# A helical minibinder against Leptospira FlgN

The starting design is a minibinder of 63 residues folded into two helices. Its first helix lies along a helical face of the target, the FlgN protein from Leptospira, while the second adds a few contacts at the edge.

Target sequence: MKQEEWLEQLTKLFQDEINLYSNVLELEIQKSTAIVQADGKSLESITKKTYELLVMASEIERVRMKSIEEVYRSKNFDFPETGAPTLSDFLNRLDRDSNYRLKEFGSSLKSILHRLKEKIKSNEKLILTRQEILSKTIEAMKEKAMESEINTYGSGKNPERKQTKRQSLMLNASA

Starting binder: MDKELIKEAAKIKFLLAVNQYLSALMYAAITGDPGKAEEVEKAGKEAKEYAKKYKELVKKEDS

A model of the two together, with the target as the first chain:
Amino acid sequence: MKQEEWLEQLTKLFQDEINLYSNVLELEIQKSTAIVQADGKSLESITKKTYELLVMASEIERVRMKSIEEVYRSKNFDFPETGAPTLSDFLNRLDRDSNYRLKEFGSSLKSILHRLKEKIKSNEKLILTRQEILSKTIEAMKEKAMESEINTYGSGKNPERKQTKRQSLMLNASA
Amino acid sequence: MDKELIKEAAKIKFLLAVNQYLSALMYAAITGDPGKAEEVEKAGKEAKEYAKKYKELVKKEDS
Repeated sequence: MKQEEWLEQLTKLFQDEINLYSNVLELEIQKSTAIVQADGKSLESITKKTYELLVMASEIERVRMKSIEEVYRSKNFDFPETGAPTLSDFLNRLDRDSNYRLKEFGSSLKSILHRLKEKIKSNEKLILTRQEILSKTIEAMKEKAMESEINTYGSGKNPERKQTKRQSLMLNASA
Repeated sequence: MDKELIKEAAKIKFLLAVNQYLSALMYAAITGDPGKAEEVEKAGKEAKEYAKKYKELVKKEDS
């Protein structure tokens, strides 16, 4: 009875986490369309929803780890020297049926994270391609303005500053 | 396996934060709205914070 309670709790936590990341994947799919259409309003809405889901997923992940630690204490398992049990260590101490059920959830979570990672990389390429086209268009407009005559129209908001900021962040964050 | 899941989740959050920054840059450029500069700076700051968290998680893996 008590073994079923912790197993049911972990099962629900895994299901909820998988569902949250599946929803993030759906939002990333919608983002592809918004990027192609240059729909800034949709991009803002999708980004806000994505962030809210990620916060919820992080909290579920934290609770899942805490629940595993509580099972360790209740079953009097030795904690590893590193301080936190791994899912693999936990599974190896369980009965066969519990091990099998939780292992499948771990695999499903890994699968959805992989699919999400691939979609994120695809969307990054779309964003960068869109920005490059925009940058080239503005450069062409600057060249036309210089050919006609220099005026205040041609000295307006310059995308070069934004492009430099983008390149700098990409270099710093691509560790 | 659980180390891999935690590390992958942290990487996903970092990659999404980078894309949110890039999307904010694109949107600010399209609209020409100076009010979007604050959103761009916030997204950039969040991307750096997620990068730091991911890097620290990878570093702890050696312990």

All structures here are modelled, and every verdict on binding comes from a predicted score for the interface rather than from measurement. Each step alters the template, meaning the best design so far, and is judged against it. Numbered positions always belong to the binder.

## The far end of the first helix and its flanks

The first step changes L to Q at position 25, where the leucine only grazes target Q131. Predicted binding is stronger, and this becomes the template. The glutamine is just as peripheral, but binder Y27 now reaches target K41, and binder A29 meets target L134. A polar residue may suit this rim better, though its own contacts do not explain the gain.

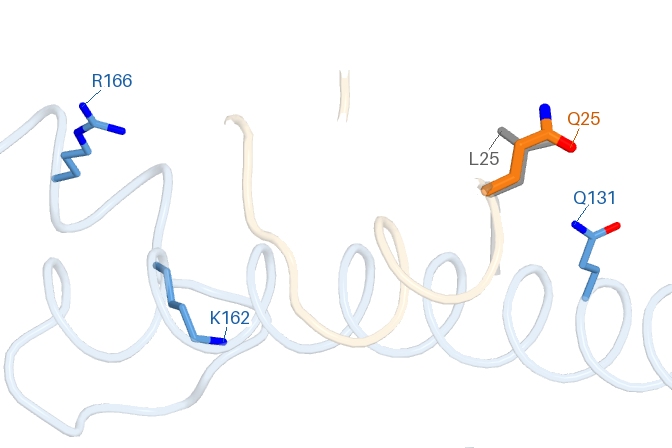
L to Q at position 25 near target Q131, with the old side chain gray, the new one orange and target residues blue. In every panel, a dashed line is a polar contact in that particular model; a bond that most other predictions lack is treated as absent in the text.

Four substitutions follow: E to Q at position 8, L to I at 22, Y to F at 27 and E to L at 46. In the template, these residues respectively pair with target K117, rest on target I127 and L128, and hydrogen-bond to target E44 and Y51. Computed binding goes down sharply, and no reliable complex emerges. Removing a salt bridge and two side-chain hydrogen bonds at once may be too much, but no single culprit can be named.

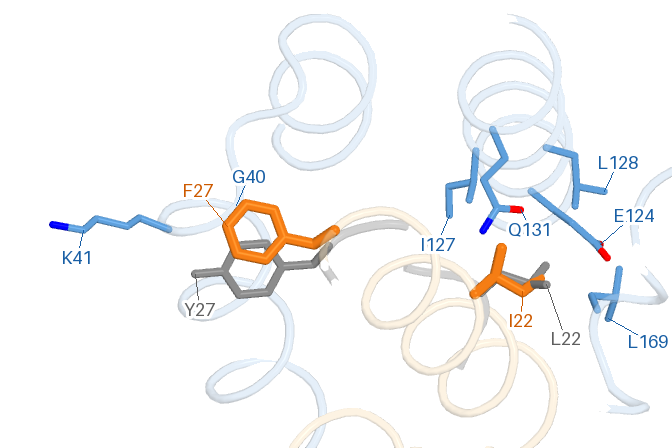
L to I at position 22 and Y to F at 27, with target G40, K41, I127 and L128.

## The N-terminal loop and the body of the first helix

The next step makes D to Y at position 2 and Y to H at 27. The aspartate lies against target T86 and L87, and the tyrosine against target G40, K41 and E44. The variant is inferior by the score. Binder Y2 adds contacts with target F14 and I68, while H27 hydrogen-bonds to the backbone of target G40 instead of to E44. A longer list of contacts evidently need not mean a better fit.

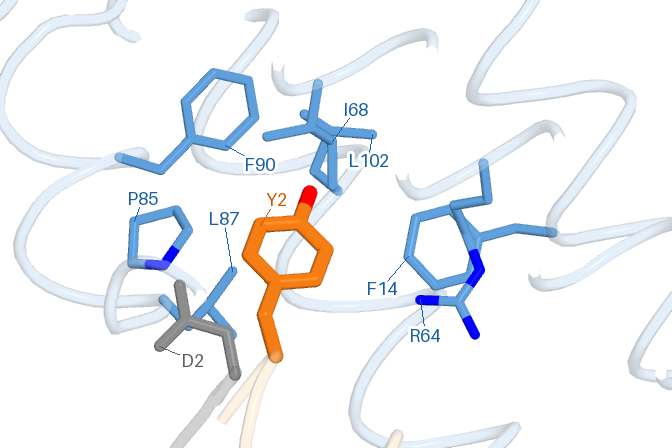
D to Y at position 2, with target F14, R64, I68 and L87.

D to E at position 2 then comes with M to L at 26. The aspartate touches target T86 and L87, and the methionine touches target L43 and R130. Predicted binding is much stronger, and both substitutions enter the template. Binder E2 forms a salt bridge with target R64, L26 extends its packing to target I127 and Q131, and binder N19 and Q20 gain hydrogen bonds to target K31. Branched leucine plausibly fills its hydrophobic site better, although the credit is shared.

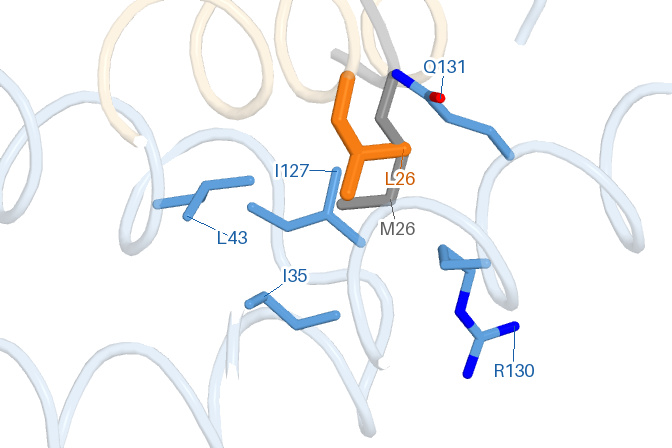
M to L at position 26, among target I35, L43, I127, R130 and Q131.

Another pair is L to I at position 16 and A to M at 29. The leucine sits among target V24, E28, T50, L54 and I120, whereas the alanine hardly reaches target L134. Computed binding goes down steeply. Binder M29 settles against target Q131, L134 and S135, but I16 loses target V24 and E28, and the hydrogen bonds to target K31 vanish. Isoleucine branches close to the backbone and probably cannot match leucine's reach.

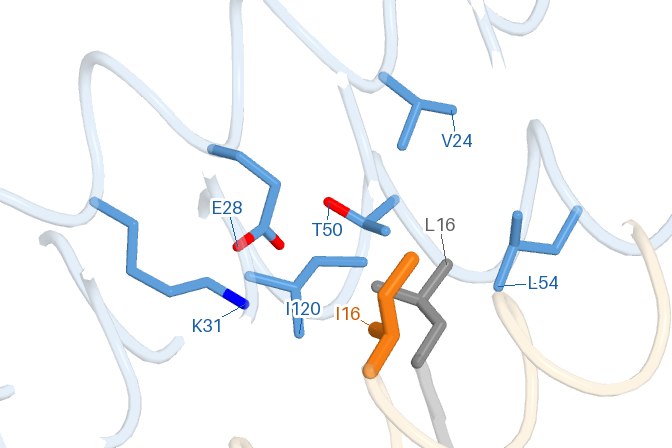
L to I at position 16, with target V24, E28, T50, L54 and I120.

The following step combines M to D at position 1, I to M at 12, N to V at 19 and S to Y at 23. The old residues touch, in order, target G106; L113, L116 and K117; K31 and I120; and T47. The result is far inferior by the score, with no dependable placement of the binder. Valine cannot keep the hydrogen bond to target K31, and tyrosine may be too large for the serine's space, though the other substitutions could also contribute.

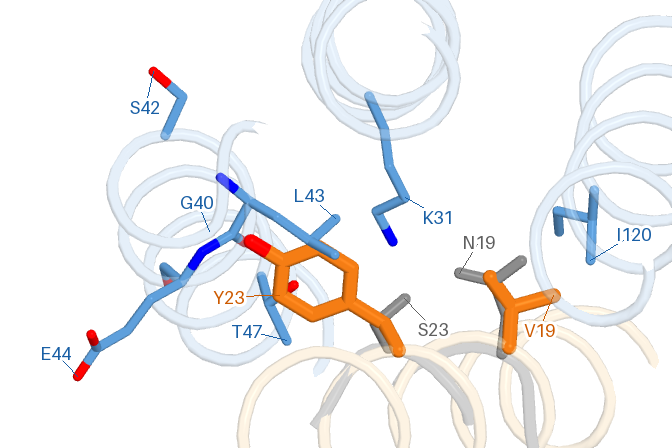
N to V at position 19 and S to Y at 23, overlaid on the template's pose near target K31, L43 and T47.

Next come A to L at position 9, A to Y at 17, Q to N at 20 and A to Q at 29. Binder A9 skims target Y21, E61 and L113, A17 has no lasting partner, Q20 hydrogen-bonds to target K31 and the T47 backbone, and A29 grazes target L134. Predicted binding strengthens, and all four are carried forward. Binder L9 now packs firmly on the residues the alanine skimmed, Y17 meets target L54, N20 shifts to target Y51, and Q29 stays marginal. Filling space at positions 9 and 17 may outweigh the lost hydrogen bonds.

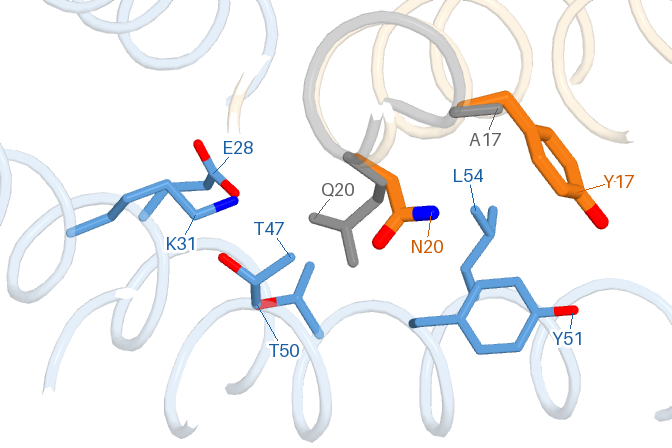
Q to N at position 20 and A to Y at 17, with target K31, T47, Y51 and L54.

## The polar center and the neighboring edge

N to Q at position 19 is paired with E to F at 39. The asparagine hydrogen-bonds to target K31 and touches target I120, while the glutamate forms a salt bridge with target K48 near the like-charged target E44. Computed binding goes down. Binder Q19 bonds instead to the backbone of target I120, and F39 lies on target E44, T47 and K48. A nonpolar ring may be a poor exchange for an ion pair on this charged patch.

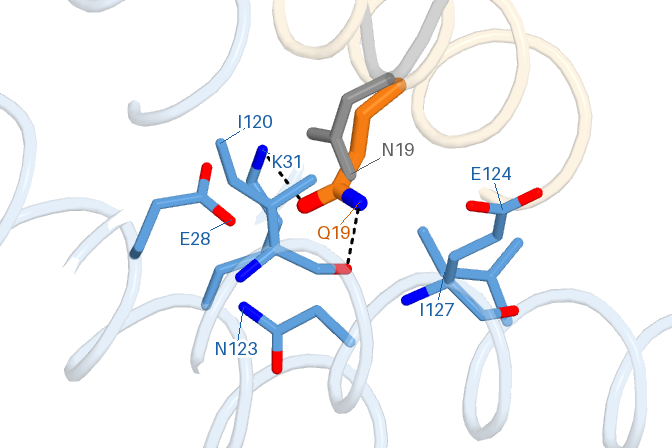
N to Q at position 19, between target K31 and I120.

N to Q at position 19 is then made alone, again replacing the partner of target K31 and I120. Predicted binding is essentially unchanged, and the template stays. The glutamine bonds to the backbone of target I120 and touches target I127, apparently trading one hydrogen bond for another. The previous loss therefore seems to involve F39, at least in that combination.

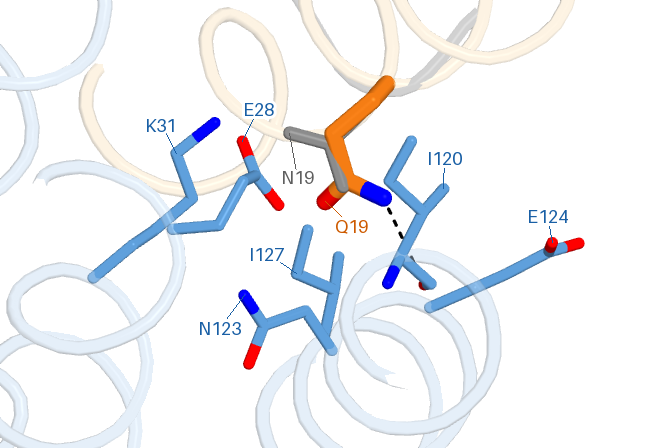
N to Q at position 19, with target K31, I120 and I127.

The same N to Q at position 19, beside target K31 and I120, is now joined by V to I at 18, where the valine has no regular target contact. The variant is level with the template by the score. Binder Q19 again finds the backbone of target I120, and I18 stays clear of the target, which probably explains why its extra bulk matters little.

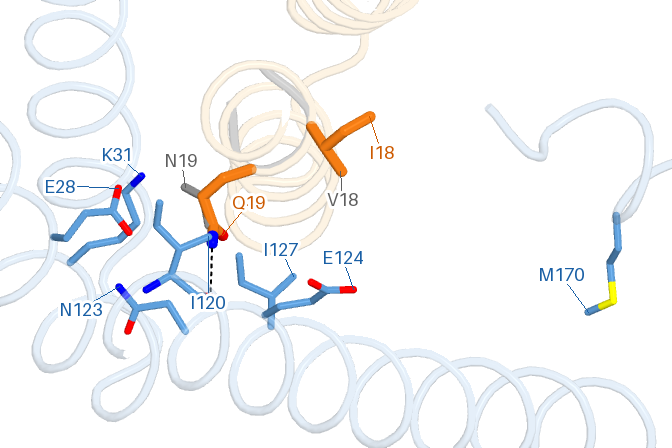
N to Q at position 19 and V to I at 18, with target K31, I120 and E124.

Y to I at position 27 accompanies E to F at 39. The tyrosine covers target G40, L43, E44 and T47, and the glutamate pairs with target K48. Computed binding holds about steady, so neither is adopted. Binder I27 keeps target L43 and E44, while F39 only brushes the surface. Thus position 27 can do without a ring here, and F39 is not always costly.

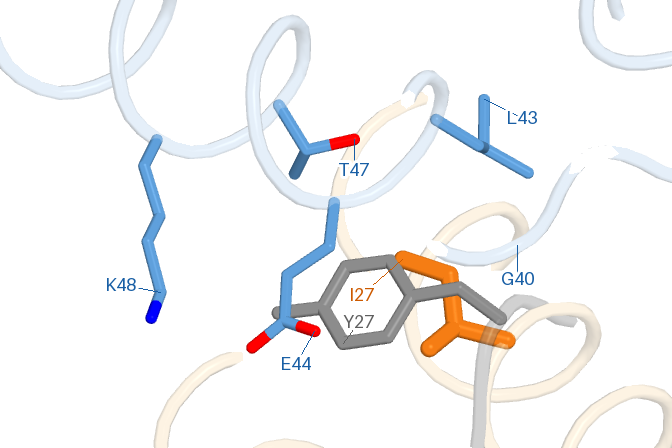
Y to I at position 27, with target G40, L43, E44 and T47.

## Along the length of the interface

One step brings E to D at position 2, L to A at 9, N to Q at 20 and Q to I at 29. In this template binder E2 has no persistent contact, L9 packs against target Y21, E61 and L113, N20 touches target Y51, and Q29 grazes target Q131, L134 and S135. Predicted binding is weaker. Binder D2 pairs with target R64, Q20 regains its hydrogen bonds and I29 meets target L134, yet A9 scarcely reaches its neighbors. The gap at position 9 is a plausible cause.

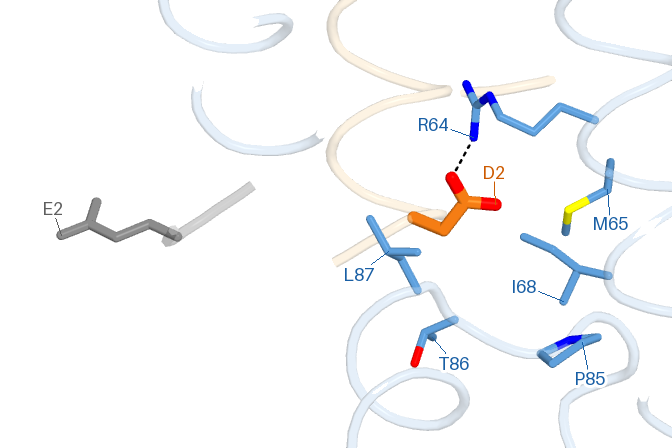
E to D at position 2, with the old binder overlaid on the new pose near target R64, T86 and L87.

Another set comprises E to K at position 8, F to S at 14, Q to V at 25 and K to D at 48. Binder E8 lightly touches target L113 and K117, Q25 hydrogen-bonds to target Q131, and the other two have no stable partners. The score hardly separates variant from template, which is retained. Binder K8 leans on target K110, V25 grazes target Q131, and S14 and D48 remain unengaged. Even charge reversals seem tolerable at these outlying sites.

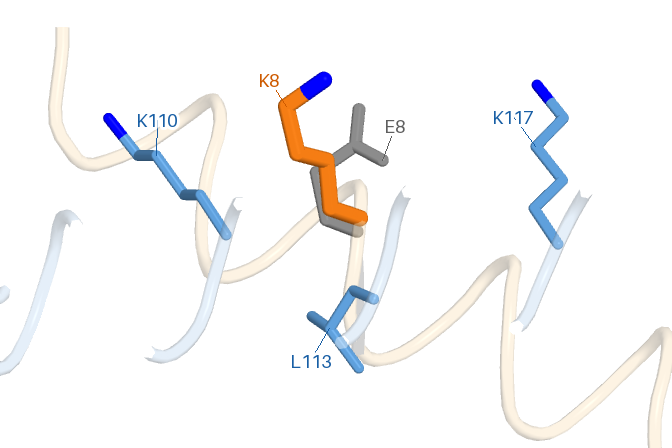
E to K at position 8, with target K110, L113 and K117.

L to A at position 9 returns with Q to E at 25, L to M at 26 and A to I at 37. Binder L9 lies against target Y21, E61 and L113, Q25 bonds to target Q131, L26 spans target I35, L43, I127, R130 and Q131, and A37 is uninvolved. This design is inferior by the score. Binder A9 and E25 make only glancing contact, M26 loses target Q131, and I37 adds none. Looser packing at 9 and 26 would fit the earlier steps, though neither is isolated.

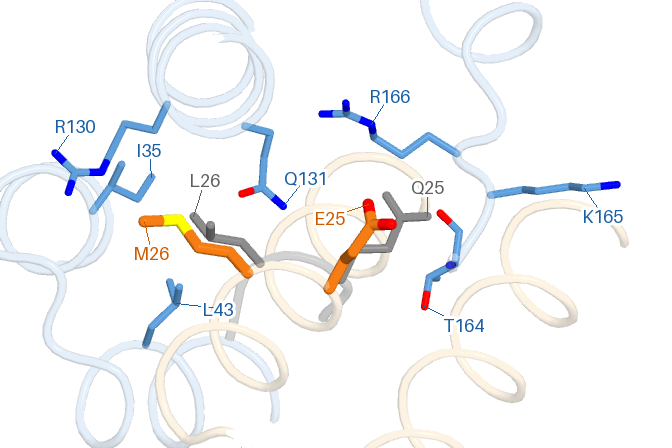
L to M at position 26 and Q to E at 25, with target I35, L43, R130 and Q131.

The next substitutions are K to D at position 3, Y to S at 17, N to T at 19 and S to H at 23. The originals contact, in order, target K110; L54; K31 and I120; and T47. Predicted binding is far weaker. Binder D3 bonds to the backbone of target S88, S17 loses contact and T19 forfeits the hydrogen bond. Binder H23 presses against target K31, L43 and I127, while L26 loses target I35 and L43, suggesting that histidine wedges the surfaces apart.

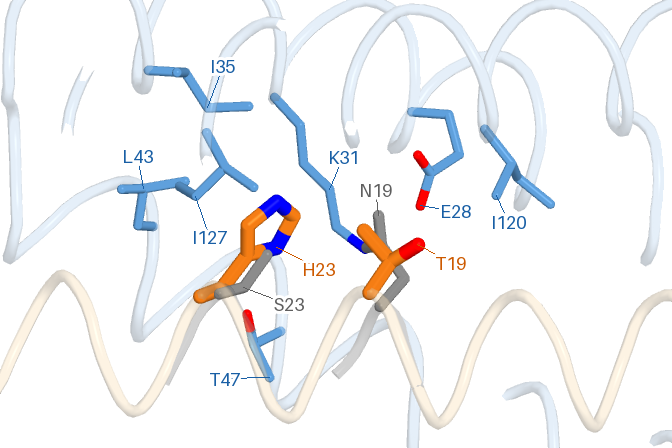
S to H at position 23 and N to T at 19, with target K31, L43, T47 and I127.

## The second helix and the face of the first

A to S at position 51 alters a residue with no consistent target contact. Computed binding stays much the same, and the template is kept. The serine also makes no contact. Binder Q25 loses its hydrogen bond to target Q131, which suggests that this bond is dispensable.

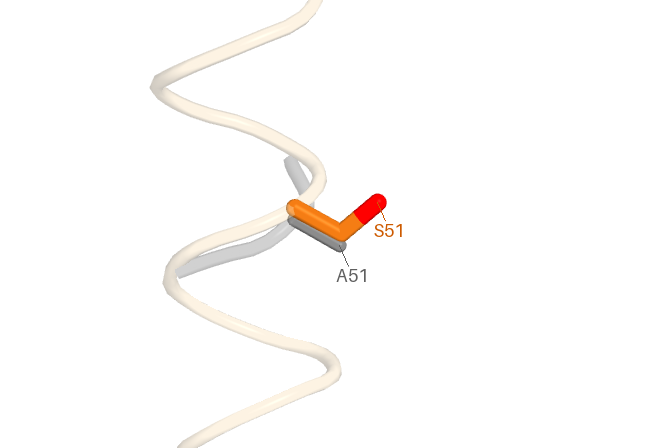
A to S at position 51, with no target residue close enough to be drawn.

K to R at position 13 is combined with K to I at 36. Binder K13 touches target L54 and pairs with target E61, while K36 pairs with target E44. Computed binding goes down markedly. Binder R13 keeps both contacts and adds a hydrogen bond to target Y21, but I36 has no partner, and binder E46 loses its bond to target Y51. The missing salt bridge may loosen the second helix, although the bulkier arginine could share the blame.

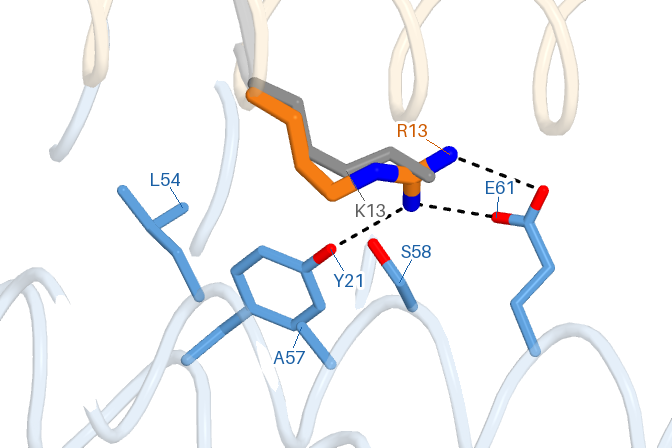
K to R at position 13, with target Y21, L54 and E61.

S to P at position 23 replaces a small residue that rests on target T47. Predicted binding is much weaker, and the binder has no trustworthy pose. Proline lacks a backbone amide hydrogen and likely distorts the main binding helix.

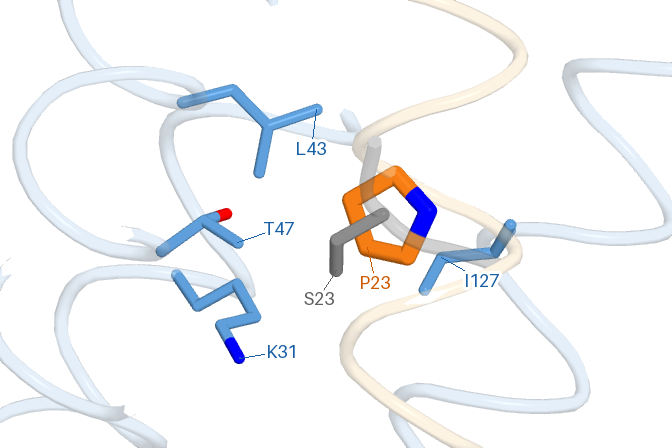
S to P at position 23, overlaid on the template's pose near target K31, L43, T47 and I127.

## What this surface asks of a binder

The best design is the template from the seventh step, far superior to the start by the score and with a confidently modelled interface. It carries E2, L9, Y17, N20, Q25, L26 and Q29.

Final binder: MEKELIKELAKIKFLLYVNNYLSAQLYAQITGDPGKAEEVEKAGKEAKEYAKKYKELVKKEDS

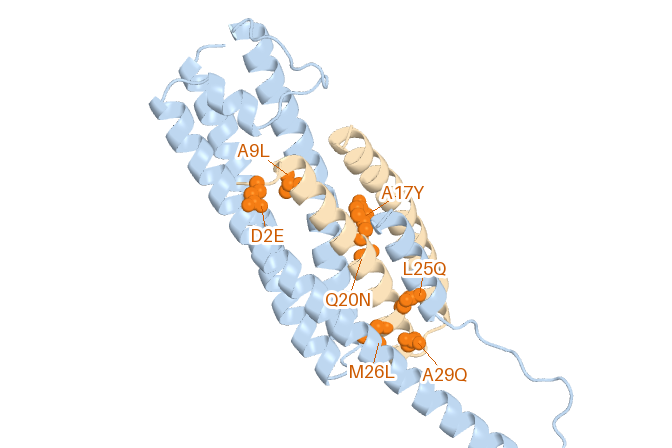
The final complex, with the target pale blue, the binder pale orange and side chains that differ from the start as orange spheres.

The predictions favor an unbroken first helix with a row of aliphatic side chains: binder L9 against target Y21 and L113, I12 against target L113 and L116, L16 among target V24, L54 and I120, and L26 among target I35, L43 and I127. Binder Y17 adds cover over target L54. Position 19 suits an amide, N or Q, that can hydrogen-bond to the target. The favored design also pairs binder K13 with target E61 and binder K36 with target E44. Positions 8, 14, 18, 48 and 51 appear more permissive, and position 25 does better with glutamine than leucine.

The predictions argue most directly against proline at position 23, where a small residue such as serine seems safest. Bulky rings at 23, alanine at 9, isoleucine at 16 and removal of the lysine at 36 also accompany weaker predicted binding, though each appears only alongside other substitutions.